# Fitting an antibody to a loop-rich surface of an Rrf2 regulator

How does an antibody grip a surface made largely of loops and short strands, where acidic, basic and greasy side chains lie close together? Water already satisfies the polar groups there, so a binder must repay each one it covers with a suitable partner. That is the problem posed by this site on an Rrf2 family transcriptional regulator from Nitrospinota.

The target sequence: MISQTSEYALRAVICLAQHPDELHTATKIAKLTKVPDPYLSKVLLMLAKHEVVTSKKGLHGGYGLAHSPDKITLWTIINAVDPIKHIKSCPLKLESHGTHLCRLHKRVNDSINMIAELFKTSTVAMILDQPTKSIPLCESKKE

The starting antibody Fv: VH: QITLKESGPTLVKPTQTLTLTCTFSGFSISNEGRRYSWIRQPPGKALEWLALIDGDDDKYNNPSLKSRLTVTKDTSKNQVVLTMTNMDPVDTATYYCARPFRLGAFDYWGQGTLVTVSS VL: DIQMTQSPSSLSTSVGDRVTITCRASQGVRKFLAWYQQKPGKAPKLLIYEATSLFSGVASRFSGSGSGTDFTFTISSLQPEDVATYFCQQYNSDPPTFGQGTKLEIK

In silico complex, binder last:
Amino acid sequence: MISQTSEYALRAVICLAQHPDELHTATKIAKLTKVPDPYLSKVLLMLAKHEVVTSKKGLHGGYGLAHSPDKITLWTIINAVDPIKHIKSCPLKLESHGTHLCRLHKRVNDSINMIAELFKTSTVAMILDQPTKSIPLCESKKE
Amino acid sequence: QITLKESGPTLVKPTQTLTLTCTFSGFSISNEGRRYSWIRQPPGKALEWLALIDGDDDKYNNPSLKSRLTVTKDTSKNQVVLTMTNMDPVDTATYYCARPFRLGAFDYWGQGTLVTVSS
Amino acid sequence: DIQMTQSPSSLSTSVGDRVTITCRASQGVRKFLAWYQQKPGKAPKLLIYEATSLFSGVASRFSGSGSGTDFTFTISSLQPEDVATYFCQQYNSDPPTFGQGTKLEIK
């Protein structure tokens, strides 16, 4: 359900949120999150484009959160890097228009909406306050 | 309770090397990505940022003073040390250490120490 | 380096008056501007960060506005304890740089 890109983005943001008043280089974030450096750089660029993180230029620039952890939802992070898509148009190879097929697409979208609502109501601050109740995205494989 | 305190000499002669120590209380510098800074203020003049170091030993000196500045840390004592060579009367200032807040403001400052450079 | 130019350099006004201090950056600094209060012999105190955000514990009479290159700091109703020097700081680009300050006095 959650892509590897989304998992890495969530790890990066949670890492930054543990020290929300600080800047971190991409290399430090990669080390702390165990995300491969080139992949993390790609993720951070997407997060910066969507204003989830911000960067500062300079010799020792780095990344930090663009907003307070209590104002960043898991939904915002996931949609910055790999938006969850609803089924908006059935692949129209089905001429029967059977009610079962319409109901299948509705059930899939209802499930997506339930997941979306969970992520929209979960802030980064909430995850840090309750680490045992965090929804851990899958750990990346060690390489 | 977070505190920062500068210590070191208050009078140095021209050409001497200044060594100032910032002692941190209420948190550890060893495991944070914070970029603790040294900042000075000549009497009646603007603040001037000098250098930074973080808990991972990443460092940056103001390019205008780069060859004169060395910043180091002692994590066992929770201290950051500034060394500034070849002091001149124009370097007379109050020297502060400061903790960053949000992407580069400073929320905690030491009390400051006035260093006078005079024969 | 980004130069920060404040005006006025000094200001004398009455208790209850509205005070306005400006800060101009030589290059755009987005929202990464802070305002500080410094009393004689004391370290600076952070008042405003990210141009408009009030730091915790700071009185609501203090405010900031602006973005990019032009910034304004306002005290809505001057109090006796507000006698100090006020200055801005950009932290968009390294090195961070500071305005020279505005000395505020009461008539």

All structures and binding outcomes here are computed predictions, not laboratory measurements. Binder residues are marked HC (heavy chain) or LC (light chain), and unmarked residues belong to the target. Numbering runs sequentially along each chain. Each trial alters the working design, the best so far, and is compared with it.

## Trial 1

What happens with HC Arg34→Lys / LC Tyr91→Leu? The variant is expected to be a weaker binder. HC Arg34, in CDR-H1, forms a salt bridge with the target's Glu22, while the backbone of LC Tyr91, in CDR-L3, hydrogen-bonds to Lys56. The variant cannot be placed reliably. Lysine keeps the charge, so arginine's shape may matter, but the lost aromatic ring could equally be responsible.

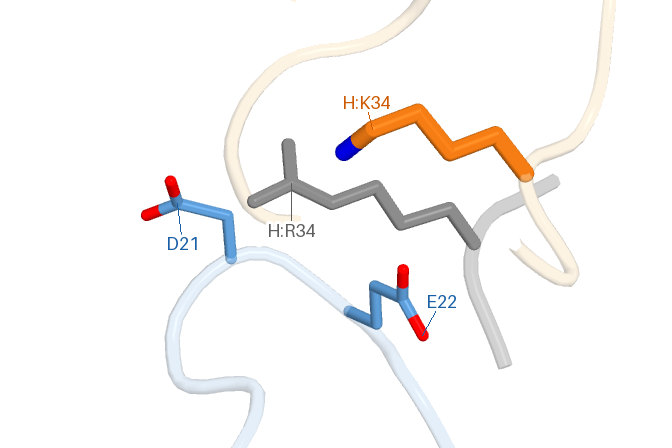
HC Arg34→Lys near Asp21 and Glu22, with the old side chain gray, the new one orange and target residues blue. In every panel, a dashed line is a polar contact in that particular model; only those that persist from model to model count as bonds in the text.

## Trial 2

How does HC Asp56→Lys / HC Arg102→Tyr fare? We expect a weaker binder. HC Asp56, in CDR-H2, has no lasting target contact, and HC Arg102, in CDR-H3, only grazes Pro20, Asp21, Leu65 and Ala66. With no dependable structure for the variant, these faint contacts leave the result unexplained.

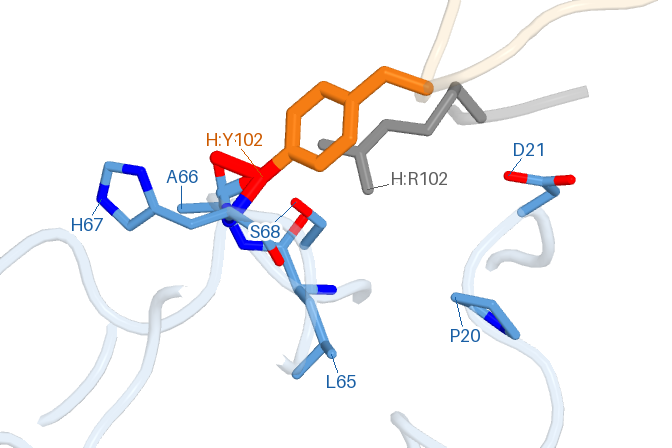
HC Arg102→Tyr beside target Pro20, Asp21, Leu65 and Ala66.

## Trial 3

What would you predict for HC Glu32→Lys / HC Arg35→Met? This CDR-H1 pair is expected to give a weaker binder. HC Glu32 merely brushes Glu22, whereas HC Arg35 rests against Leu23 and His60 and hydrogen-bonds to the backbone of His60 and Gly61. Methionine's side chain cannot donate those bonds, which may contribute, though the charge reversal confounds matters and the variant's placement is uncertain.

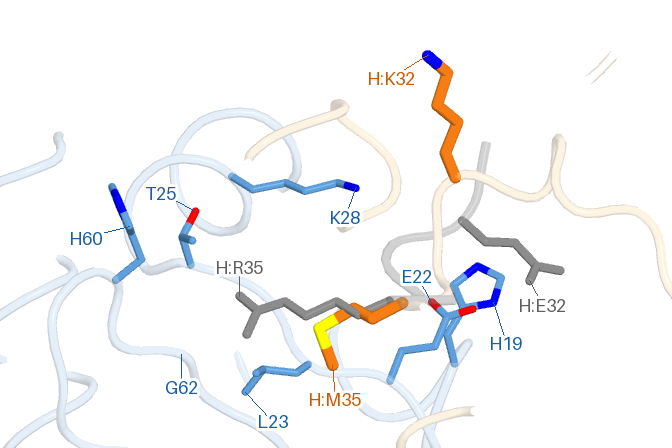
HC Glu32→Lys / HC Arg35→Met with target Glu22, Leu23 and His60.

## Trial 4

Where does HC Arg102→Asp / LC Phe32→Ser lead? To a predicted weaker binder, with no well-defined complex. LC Phe32, in CDR-L1, lies against Thr54 on a target strand, and serine offers far less surface. Aspartate at HC 102 might also be repelled by the nearby Asp21.

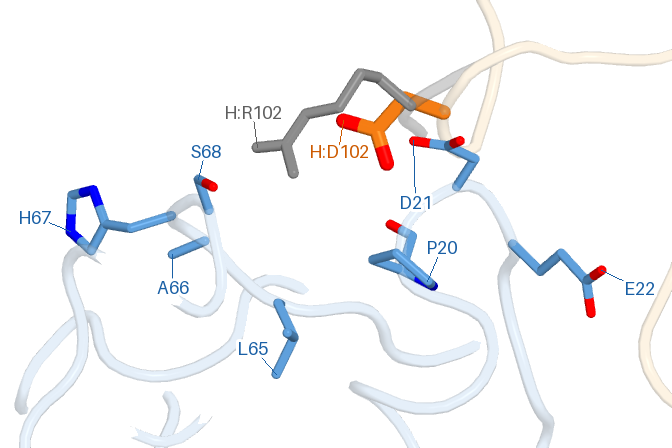
HC Arg102→Asp, overlaid on the earlier pose, near target Pro20, Asp21 and Leu65.

## Trial 5

And HC Asp54→Pro / LC Phe32→His? A weaker binder is expected, and its position on the target is unresolved. Histidine keeps a ring for Thr54, but a smaller, more polar one. HC Asp54 makes no steady target contact, so any harm from proline would presumably come through the shape of CDR-H2.

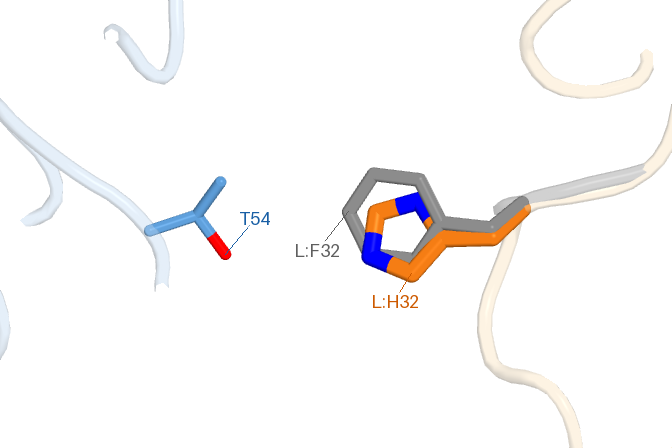
LC Phe32→His, overlaid on the earlier pose, beside target Thr54.

## Trial 6

What follows from HC Arg35→Lys / LC Tyr91→Phe? Conservative as it looks, the pair is expected to make a weaker binder, with no reliable geometry. Lysine may not reproduce arginine's spread of hydrogen bonds to His60 and Gly61. LC Tyr91 reaches Lys56 through its backbone, which phenylalanine retains, so that contact offers no obvious explanation.

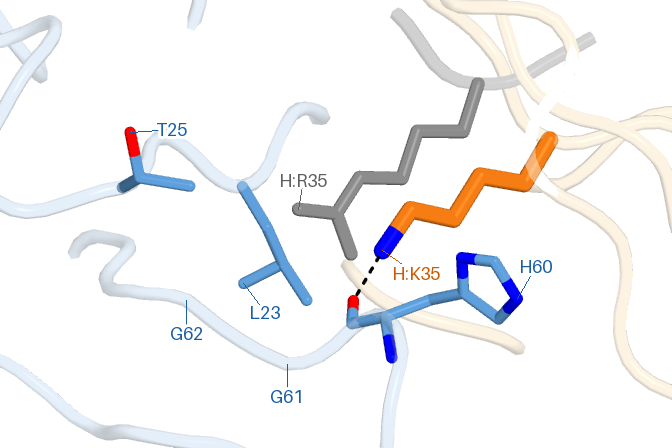
HC Arg35→Lys with target Leu23, His60 and Gly61.

## Trial 7

Does HC Arg35→Leu / LC Asn92→His help or hurt? The prediction is a weaker binder. Leucine could suit the greasy Leu23, but it gives up the side-chain hydrogen bonds to the His60 loop. LC Asn92, in CDR-L3, only skims Lys56 and Lys57. The new contacts are unclear, and neither change can be singled out.

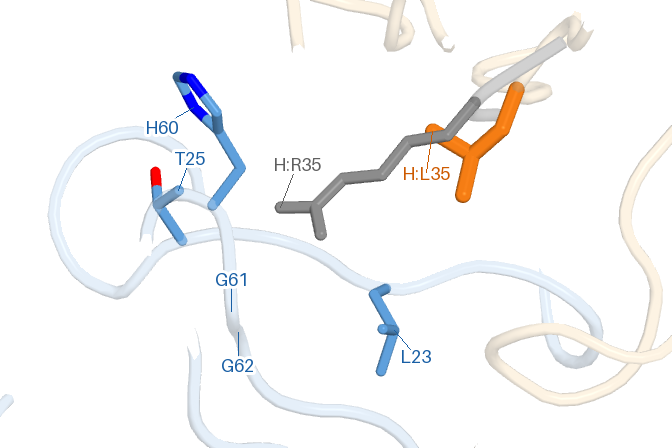
HC Arg35→Leu, superimposed on the earlier pose, near target Leu23, His60 and Gly61.

## Trial 8

What should we make of HC Arg34→Glu / HC Tyr60→His? It is expected to be a weaker binder and finds no convincing placement. An acid replaces the salt-bridge partner of Glu22, plausibly turning attraction into repulsion. In CDR-H2, HC Tyr60 leans on Leu59, a nonpolar neighbor that histidine may suit less well.

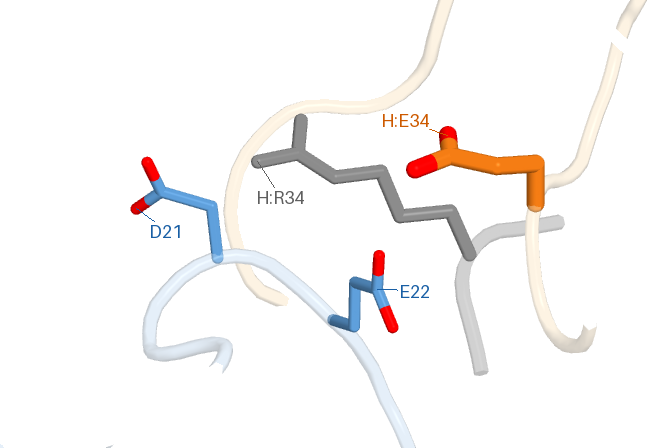
HC Arg34→Glu beside target Asp21 and Glu22.

## Trial 9

How about HC Gly33→Ser / HC Phe101→Leu? Expect a weaker binder. HC Gly33 sits at the edge of Glu22 and Leu23, where a side chain might crowd or constrain CDR-H1. HC Phe101, in CDR-H3, presses against Asp21, and leucine lacks its flat face. Without a trustworthy model of the variant, both explanations remain tentative.

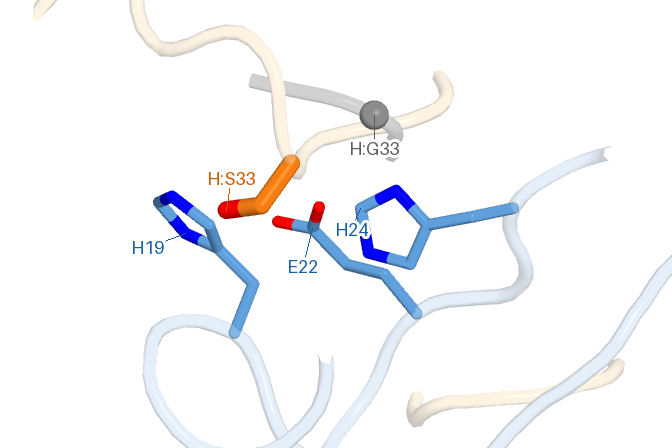
HC Gly33→Ser, superimposed on the earlier pose, with target His19, Glu22 and His24.

## Trial 10

Which way does HC Tyr60→Leu / LC Arg30→Tyr move the design? Toward a weaker predicted binder, whose contacts cannot be assigned. LC Arg30, in CDR-L1, hydrogen-bonds to the backbone of Ser55, which the stiffer tyrosine may not reach. Leu59 also loses its aromatic partner. The starting sequence remains the working design.

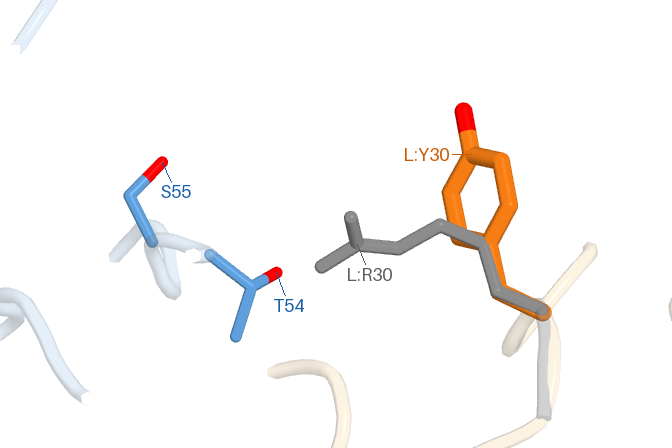
LC Arg30→Tyr, overlaid on the earlier pose, beside target Thr54 and Ser55.

## Trial 11

What does HC Lys59→Gln / LC Lys31→His do? The variant is expected to be a stronger binder and becomes the working design. In CDR-L1, LC Lys31 hardly reaches Ala66, whereas histidine hydrogen-bonds to that residue's backbone and nestles against His67. In CDR-H2, HC 59 goes from no steady contact to a light touch on His60.

The antibody also shifts. HC Arg34 moves its salt bridge from Glu22 to Asp21, LC Arg30 gains a hydrogen bond to Thr54, and HC Arg35 loses its packing against His60 and its bond to Gly61. A compact ring that both packs and hydrogen-bonds is a plausible source of the gain, but the two changes are not tested separately.

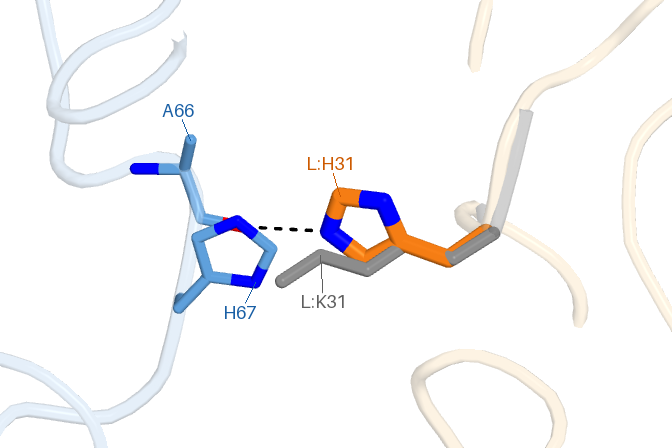
LC Lys31→His near target Ala66 and His67, with the old binder laid onto the new pose.

## Trial 12

What comes of HC Arg35→Gly / HC Pro100→Val? A far stronger binder is expected, and both changes are carried forward. HC Arg35 contacts Leu23 and His60, but it also holds a positive charge close to Lys56. Glycine removes that charge and scarcely meets His60. In CDR-H3, HC Pro100 only brushes Asp21, while valine packs against His60.

The antibody shifts again. HC Phe101 and HC Arg102 settle onto Asp21, and the latter's backbone hydrogen bond now goes to Asp21's backbone. HC Leu103 releases Leu23 and Gly64.

Why does this differ from methionine or leucine at HC 35? They remove the charge too, so relief of repulsion seems an incomplete account. Perhaps glycine leaves room for His60 to meet the valine. The accompanying changes and working design also differ, so this remains an inference.

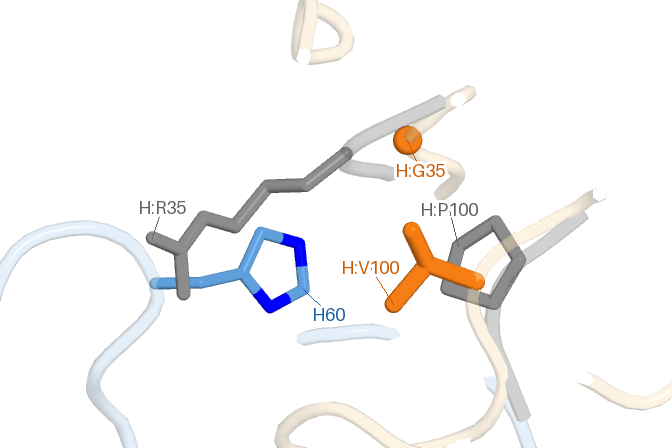
HC Arg35→Gly / HC Pro100→Val around target His60, with the old binder laid onto the new pose.

## Trial 13

How does HC Arg102→Ser / LC Asp94→Tyr compare? It is expected to be a much weaker binder, with no credible docked arrangement. HC Arg102 now hydrogen-bonds to the backbones of Pro20 and Leu65, a span serine is probably too short to bridge. LC Asp94, in CDR-L3, touches Leu59 and hydrogen-bonds to its backbone, a fit that bulky tyrosine may spoil.

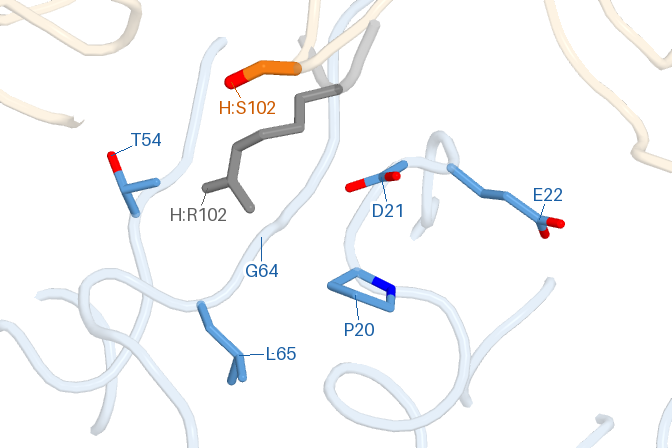
HC Arg102→Ser, overlaid on the earlier pose, with target Pro20, Asp21 and Leu65.

## Trial 14

What is your guess for HC Leu52→Ile / HC Tyr60→Phe? These CDR-H2 changes are expected to yield a far weaker binder. HC Leu52 packs against His60, and isoleucine loses that contact, although phenylalanine keeps Leu59 and adds His60.

As the antibody shifts, HC Gly33 loses its backbone bond with Leu23, HC Asp56 its salt bridge with Lys28, and HC Leu103 its packing against Lys56. New contacts, from HC Arg102 to His67 and from HC Leu103 to Leu23 and Gly64, apparently do not compensate.

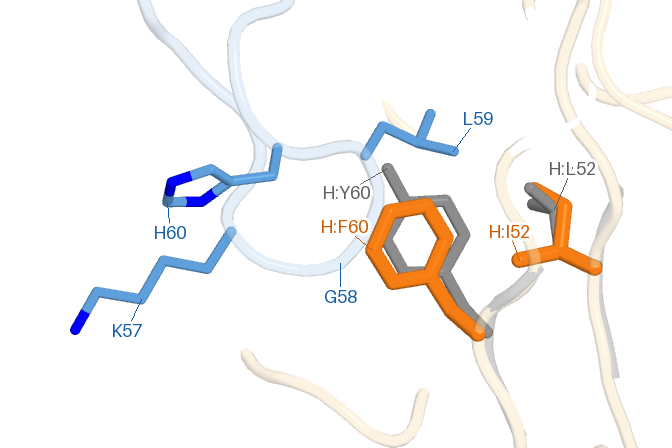
HC Leu52→Ile / HC Tyr60→Phe near target Leu59 and His60, with the old binder laid onto the new pose.

## Trial 15

What results from HC Asn31→Val / HC Leu103→Val? We expect a much weaker binder, so the working design stands. Valine cannot replace the side-chain hydrogen bond from HC Asn31, in CDR-H1, to Glu22. HC Leu103, in CDR-H3, bonds to Lys56 through its backbone and fits against Lys56, Gly62 and Tyr63. The shorter valine may not fill that space, though its placement is uncertain.

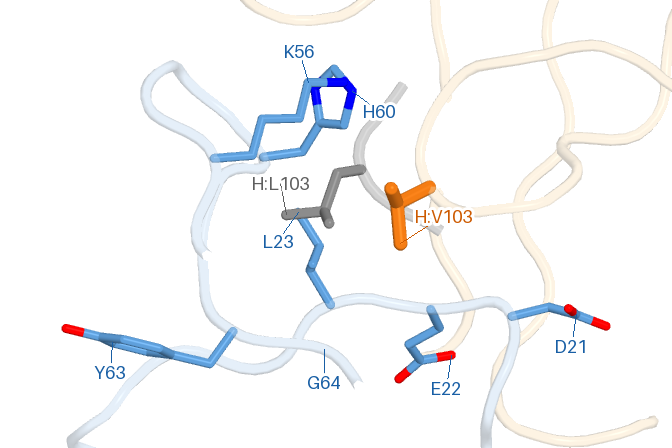
HC Leu103→Val with target Lys56, Tyr63 and Gly64.

## What the target asks of a binder

The best design comes from trial 12 and carries HC Arg35→Gly / HC Lys59→Gln / HC Pro100→Val / LC Lys31→His. It is expected to be a far stronger binder than the start, with moderate confidence in the modelled interface.

Its sequence: VH: QITLKESGPTLVKPTQTLTLTCTFSGFSISNEGRGYSWIRQPPGKALEWLALIDGDDDQYNNPSLKSRLTVTKDTSKNQVVLTMTNMDPVDTATYYCARVFRLGAFDYWGQGTLVTVSS VL: DIQMTQSPSSLSTSVGDRVTITCRASQGVRHFLAWYQQKPGKAPKLLIYEATSLFSGVASRFSGSGSGTDFTFTISSLQPEDVATYFCQQYNSDPPTFGQGTKLEIK

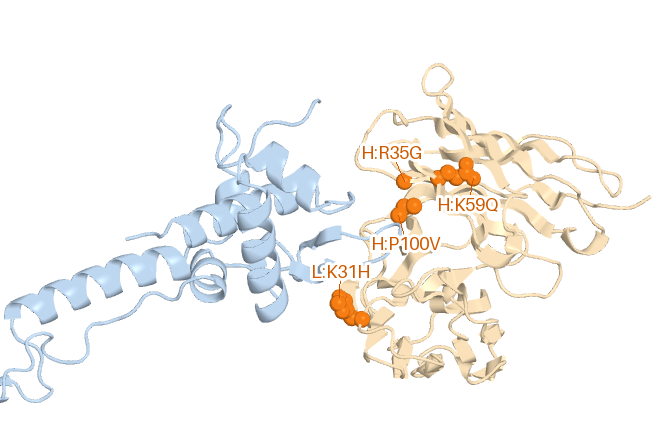
The whole final complex, with the target pale blue, the binder pale orange and side chains that differ from the start as orange spheres.

Around the target's Leu59 and His60, the predictions favor close nonpolar packing from HC Leu52, HC Tyr60 and HC Val100, the last paired with tiny HC Gly35. Along the acidic loop, they favor hydrogen-bond donors at HC Asn31, HC Arg34 and HC Arg102, a ring at HC Phe101, and backbone pairing between HC Gly33 and Leu23.

Against the strands, they favor the hydrophobic bulk of HC Leu103 and LC Phe32, with hydrogen bonds from LC Arg30, the backbone of LC Tyr91, and LC His31, whose partner is now Thr54. Acids complete the interface: HC Asp56 pairs with Lys28, and LC Asp94 bonds to the backbone of Leu59.

They disfavor acids facing Asp21 and Glu22, smaller side chains at the packing positions, and even some conservative swaps. Because every change comes paired with another, each single-position preference remains an inference.